Mutating a nanobody against coenzyme PQQ synthesis protein D

The target is coenzyme PQQ synthesis protein D, or possibly one domain of it, from an unclassified Chloroflexota bacterium. Its site combines a strand, the loops at either end and a neighbouring helical surface. All structures and binding effects described here are computed, and none has been measured.

Target sequence: MQLSDTPRRAHSVVSRLLDGEAVLVHPAQGKVRVLNSVGARIWELVDGQRSIEEIARLIAQEYEVGLSQAEADALAFCLDLSGRGLLD

Starting binder, a 116-residue nanobody numbered sequentially along its chain: QVQLVESGGGLVRTGGSLRLSCAASGSIDSISDTKWYRQAPGLQREWIATIVGFFATDYASSVEGRFTGSRENEETVYLYLNNLEPEDTAVYYCEVSQWGSSKSYWGQGTQVTVSS

Folding the sequences together gives this model.
Amino acid sequence: MQLSDTPRRAHSVVSRLLDGEAVLVHPAQGKVRVLNSVGARIWELVDGQRSIEEIARLIAQEYEVGLSQAEADALAFCLDLSGRGLLD
Amino acid sequence: QVQLVESGGGLVRTGGSLRLSCAASGSIDSISDTKWYRQAPGLQREWIATIVGFFATDYASSVEGRFTGSRENEETVYLYLNNLEPEDTAVYYCEVSQWGSSKSYWGQGTQVTVSS
């Protein structure tokens, strides 16, 4: 997975935004994933039309963090989502 | 070498709340998952939550909605226990698996006792 990739939320994942957080339910049993406000924002931006680099730039701006840190965090986050079947 | 210290346990009445912490001493060079477990007397240790990086927490369905995990920084995570019931009485443990290592590290545990 690279900064140029344009990941997309899996169509099979049920998600709900609640008080700025996202609750994800995967068909896999026994677990619920809760994303905090930053994670929920990244999840919202993962729509198949933005590269991870573009997502990181928005996060760095919106949350006033360094771009290199935002890129590392966005990559790690998307890699974990992919590994758990939460991305197409 | 990493050492973990859980704290924040105690005696609380039904419906009460506690904040547990898991603090690492030593160097953690990468973001790692911190897992929370609990063990009630006479029962097997039960996984309850995993704090994933800075953005996500996975919960066992039995605690979702009542317990909230968060990462303060690279060395410290919290587990907020709300709406506690006597059935939540247990020793709570944290575990960290350091990235790039086959070792996992455990704390000594912190006792949570919920009275009716």

At the outset, the binder's CDR2 loop runs alongside the target's strand, with Phe55, Thr57 and Tyr59 hydrogen-bonded backbone to backbone with target Asn36, Val34 and Val32, respectively. Each step mutates the incumbent, the best binder so far, and is judged against it.

Step 1. Engagement of the target by the Asp58→Glu variant is predicted to wane. In CDR2, Asp58 rests against target Arg33 and forms salt bridges with it and with target Arg84. Glutamate keeps the charge, yet the variant has no reliable docked arrangement, suggesting that the longer side chain misplaces the carboxylate. Asp58 stays.

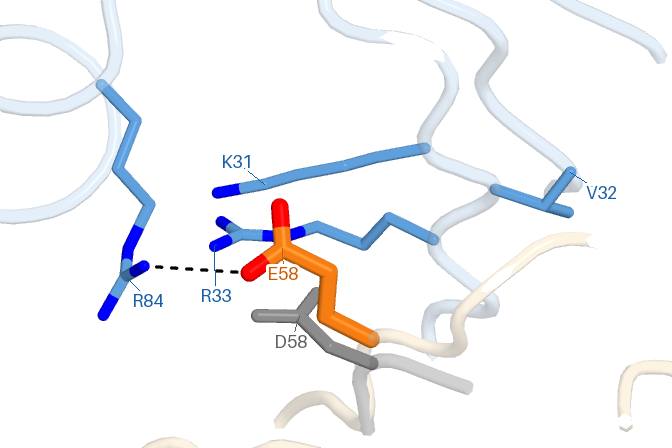
Asp58→Glu, with the old side chain in gray, the new one in orange and target Lys31, Val32, Arg33 and Arg84 in blue. In every panel, a dashed line is a polar contact in that particular model; the text follows the consensus of the predictions, so the two can differ.

Step 2. If I had to sum up the prediction for Phe55→Leu in a word, it'd be worse. Phe55 lies against target Val38, Gly39, Ile42, Asp73 and Phe77, a largely nonpolar helical patch. The variant cannot be placed with confidence; in this version of the loop, leucine may fill the patch less well. The starting design remains the incumbent.

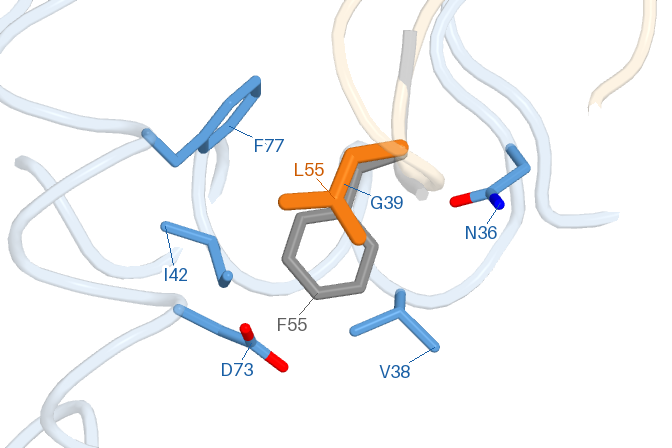
Phe55→Leu beside target Asn36, Val38, Gly39, Ile42, Asp73 and Phe77.

Step 3. Following Phe54→Pro, Phe55→Leu and Thr57→Val, the complex shows improved predicted binding. These CDR2 positions keep their backbone hydrogen bonds to target Asn36 and Val34. Leu55 touches target Val38, Gly39 and Phe77 but gives up Ile42 and Asp73, while the binder's framework Ser61 gains a backbone bond to target Gly30. Since leucine alone fared worse, its context evidently matters: proline may stiffen the loop, and valine may favor strand pairing. All three mutations carry forward.

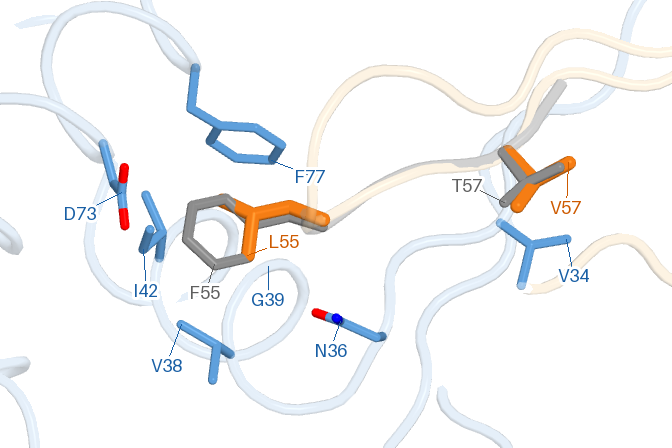
Phe55→Leu and Thr57→Val with target residues including Val34, Asn36, Val38 and Phe77.

Step 4. With Val57→Met, Tyr59→Arg and Trp99→Glu, modelled engagement weakens. In the incumbent, Val57 and Tyr59 pair with the target's strand, Tyr59 leans on target Val34, and CDR3's Trp99 touches target Ala76. The variant has no dependable placement. Putting charges against nonpolar residues may be costly, but no single mutation can be blamed, and none is kept.

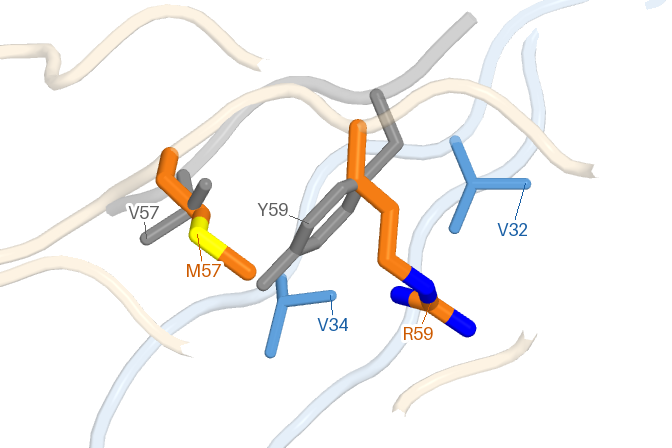
Tyr59→Arg and Val57→Met alongside target Val32 and Val34.

Step 5. In brief, the forecast for Asp33→Asn is far worse. This CDR1 aspartate has no consistent target contact in the incumbent, yet its neutral counterpart leaves the binding geometry uncertain. The contacts do not explain this, though negative charge might help near the site's arginines. Asp33 is retained.

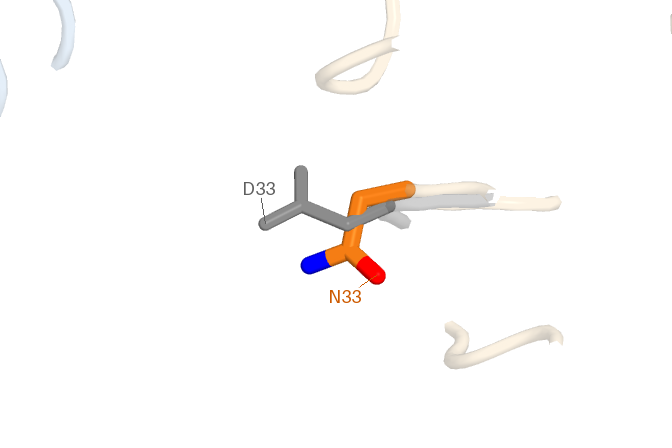
Asp33→Asn laid onto the earlier design's pose, with no target residue close enough to draw.

Step 6. Following Val57→Thr, the complex shows impaired binding in the model. Both residues make the backbone bond to target Val34, so the difference probably lies in the side chain, where a hydroxyl replaces a methyl. This reversal isolates one part of step 3 and supports a contribution from valine, which stays.

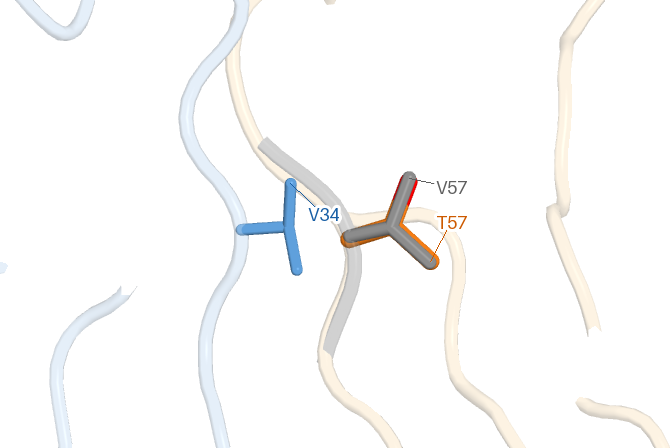
Val57→Thr next to target Val34.

Step 7. Engagement by the Tyr59→His variant is expected to fall sharply. Tyr59 bonds to the backbone of target Val32 and covers target Val34, whereas histidine yields no trustworthy complex. Its smaller, more polar ring may cover that valine poorly. The incumbent stands.

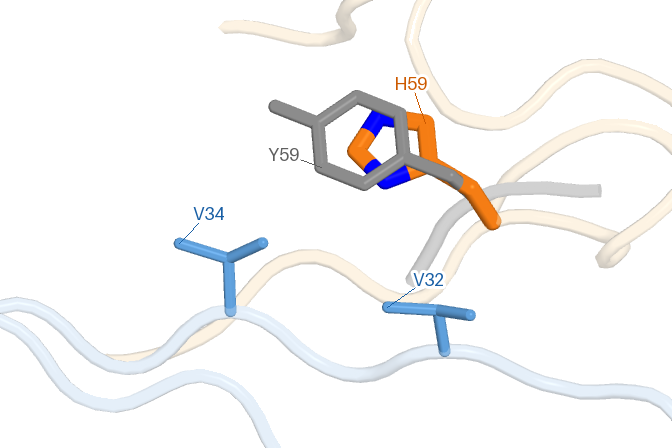
Tyr59→His facing target Val32 and Val34.

Step 8. My summary of the prediction for Val57→Leu is much worse. Valine pairs with the backbone of target Val34, but the leucine variant cannot be reliably positioned. Together with step 6, this suggests that the position needs both nonpolar character and branching next to the backbone, a shape that suits strands. Val57 remains.

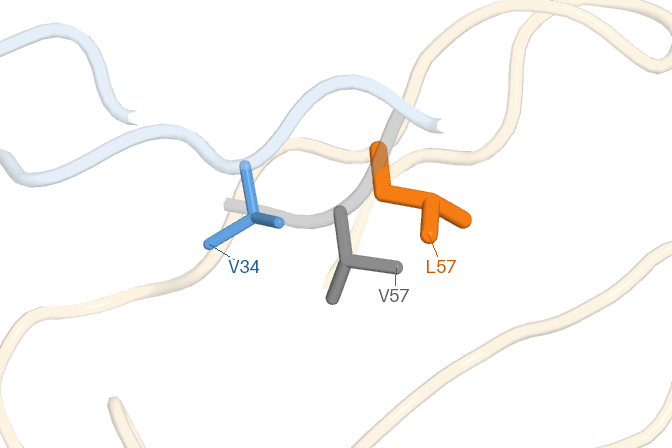
Val57→Leu beside target Val34.

Step 9. Following Ile31→His, computed binding improves. Isoleucine at this CDR1 position has no lasting contact, while histidine settles against target Ala72 and Ala76 and hydrogen-bonds to target Asp73. A flat ring with a hydrogen-bond donor plausibly suits these small residues beside a carboxylate. Binder Asp33 also gains a salt bridge to target Arg84. His31 joins the incumbent.

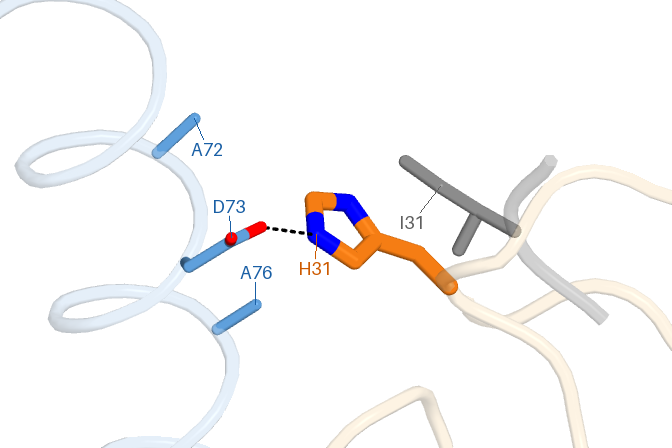
Ile31→His with target Ala72, Asp73 and Ala76.

Step 10. Engagement by the Trp99→Tyr variant is predicted to intensify. Either ring touches target Ala76. Elsewhere, binder Val52 gains contact with target Asp80, and binder Asp33 comes near that same residue, normally an unfavorable meeting of like charges. The smaller ring may let the binder sit more snugly, outweighing the repulsion. Tyr99 carries forward.

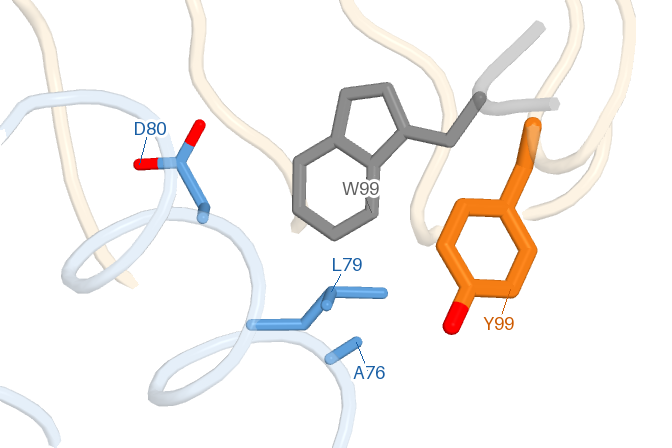
Trp99→Tyr near target Ala76, Leu79 and Asp80.

Step 11. Summed up, Leu55→Ala is far worse in the prediction. Alanine keeps the backbone bond to target Asn36 and still touches target Phe77, but no longer reaches target Val38 or Gly39. Backbone pairing apparently cannot make up for leaving this patch partly bare. Leu55 stays.

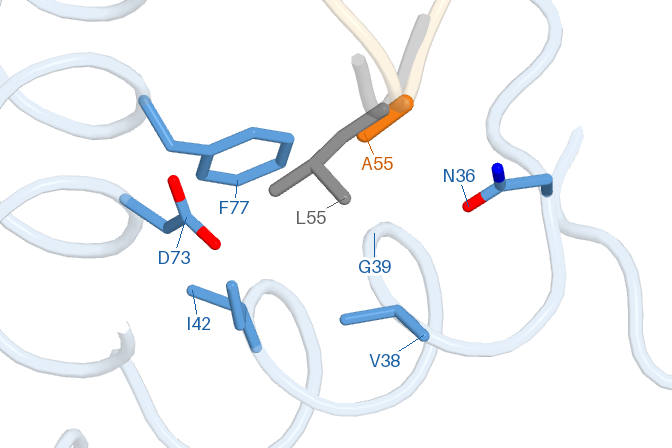
Leu55→Ala with target residues including Asn36, Val38, Gly39 and Phe77.

Step 12. Following Asp29→Ser, Gly100→Leu and Lys103→Glu, predicted binding is severely impaired. Position 29 in CDR1 and positions 100 and 103 in CDR3 make no persistent target contact before or after, so the contacts offer no explanation. Altered loop shape or charge is a possibility. All three mutations are dropped.

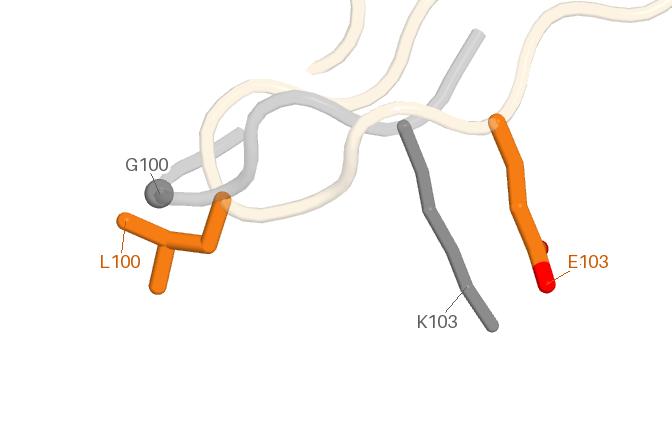
Gly100→Leu and Lys103→Glu, with no target residue near enough to show.

Step 13. With Asp29→Ser alone, modelled engagement wanes. Neither residue holds a contact with the target, so the effect is presumably indirect. The loss is milder than in step 12, suggesting that one or both CDR3 mutations add harm there. Asp29 is kept.

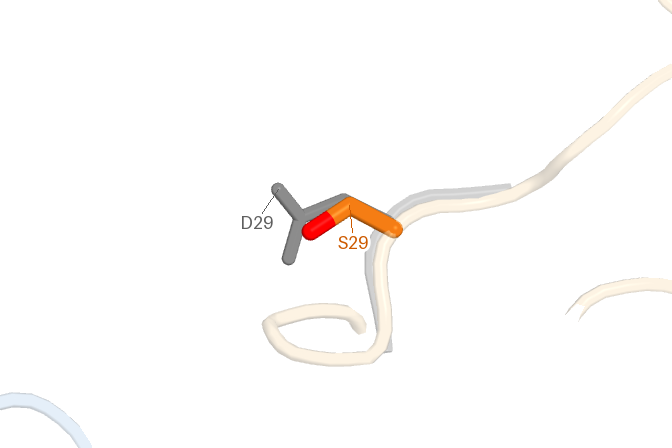
Asp29→Ser, with no target residue within drawing range.

Step 14. For Asp29→Ser, Ser32→Asp and Ala56→Ser together, the computed verdict is far worse. Positions 29 and 32 still lack steady contacts, while Ser56 in CDR2 keeps alanine's contact with target Arg33 and adds target Leu35. Binder Asp33 is no longer close to target Asp80, but binder His31 loses its packing against target Ala72 and Ala76. A disturbed CDR1 may outweigh the apparent gains, although the roles of Asp32 and Ser56 cannot be separated. The incumbent is unchanged.

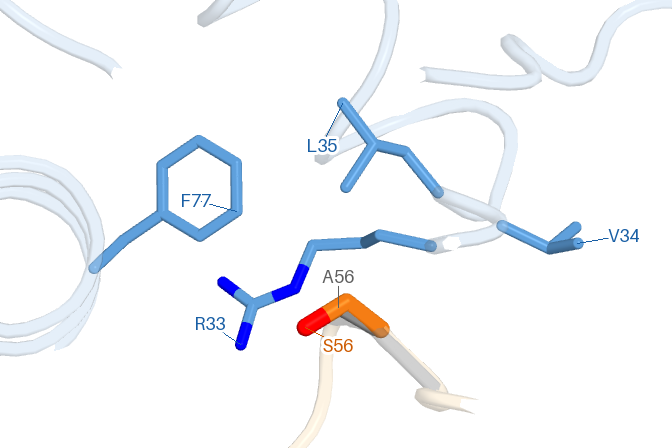
Ala56→Ser among target Arg33, Val34, Leu35 and Phe77.

Step 15. Following Tyr59→Val, the complex is expected to bind less well. The backbone bond to target Val32 survives, but packing against target Val34 disappears, as does binder Val52's contact with target Asp80. Binder Asp58 now touches target Lys31, and binder Ser61 touches target Gly30 and bonds to the backbone of target Lys31. These additions seem not to compensate, and as in step 7, covering Val34 appears important. Tyr59 stays.

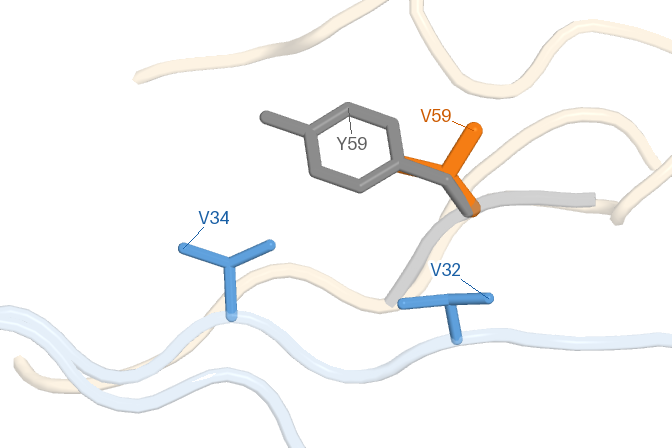
Tyr59→Val opposite target Val32 and Val34.

Step 16. Engagement by the Val52→Tyr variant drops steeply in the prediction. Val52 in CDR2 sits against target Arg33 and Asp80, and with tyrosine no convincing arrangement emerges. The large ring probably crowds a space that fits valine, which is retained.

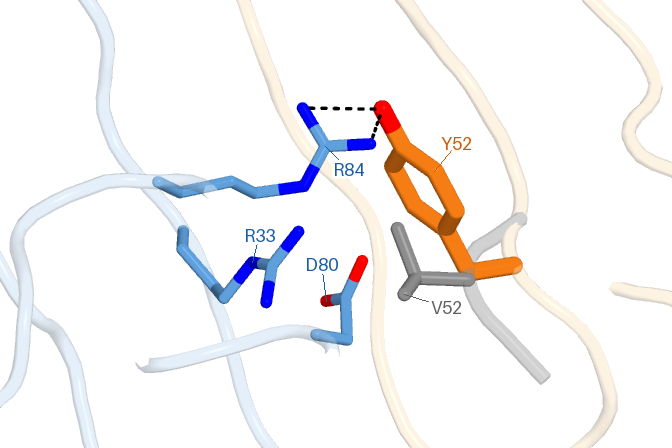
Val52→Tyr with target Arg33, Asp80 and Arg84.

The best design overall is the incumbent from step 10, carrying Ile31→His, Phe54→Pro, Phe55→Leu, Thr57→Val and Trp99→Tyr. It is predicted to bind far better than the starting nanobody, and its interface is modelled with confidence.

Final sequence: QVQLVESGGGLVRTGGSLRLSCAASGSIDSHSDTKWYRQAPGLQREWIATIVGPLAVDYASSVEGRFTGSRENEETVYLYLNNLEPEDTAVYYCEVSQYGSSKSYWGQGTQVTVSS

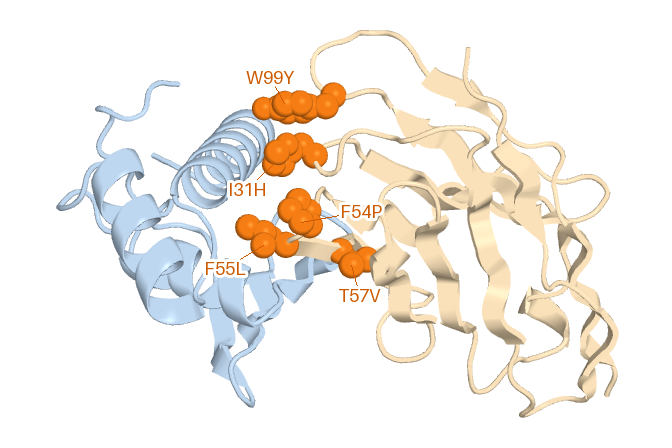
The whole final complex, with the target pale blue, the binder pale orange and side chains that differ from the start as orange spheres.

Against this target, the predictions favor a CDR2 whose backbone pairs with target Val32, Val34 and Asn36, extended by the bond from binder Ser61 to target Gly30. Along that stretch of the binder, they prefer leucine's nonpolar bulk at 55 when accompanied by Pro54 and Val57, valine over threonine or leucine at 57, a short acid at 58 for target Arg33, and tyrosine at 59 to cover target Val34. On the helical surface, they favor binder His31 beside target Asp73, Tyr99 against target Ala76, compact Val52 against target Asp80, and acidic Asp33 for target Arg84.

They disfavor a large ring at binder position 52, alanine at 55, a longer acid at 58, smaller residues at 59 and loss of the charge at 29 or 33. Even loop residues with no steady target contact can matter to predicted binding.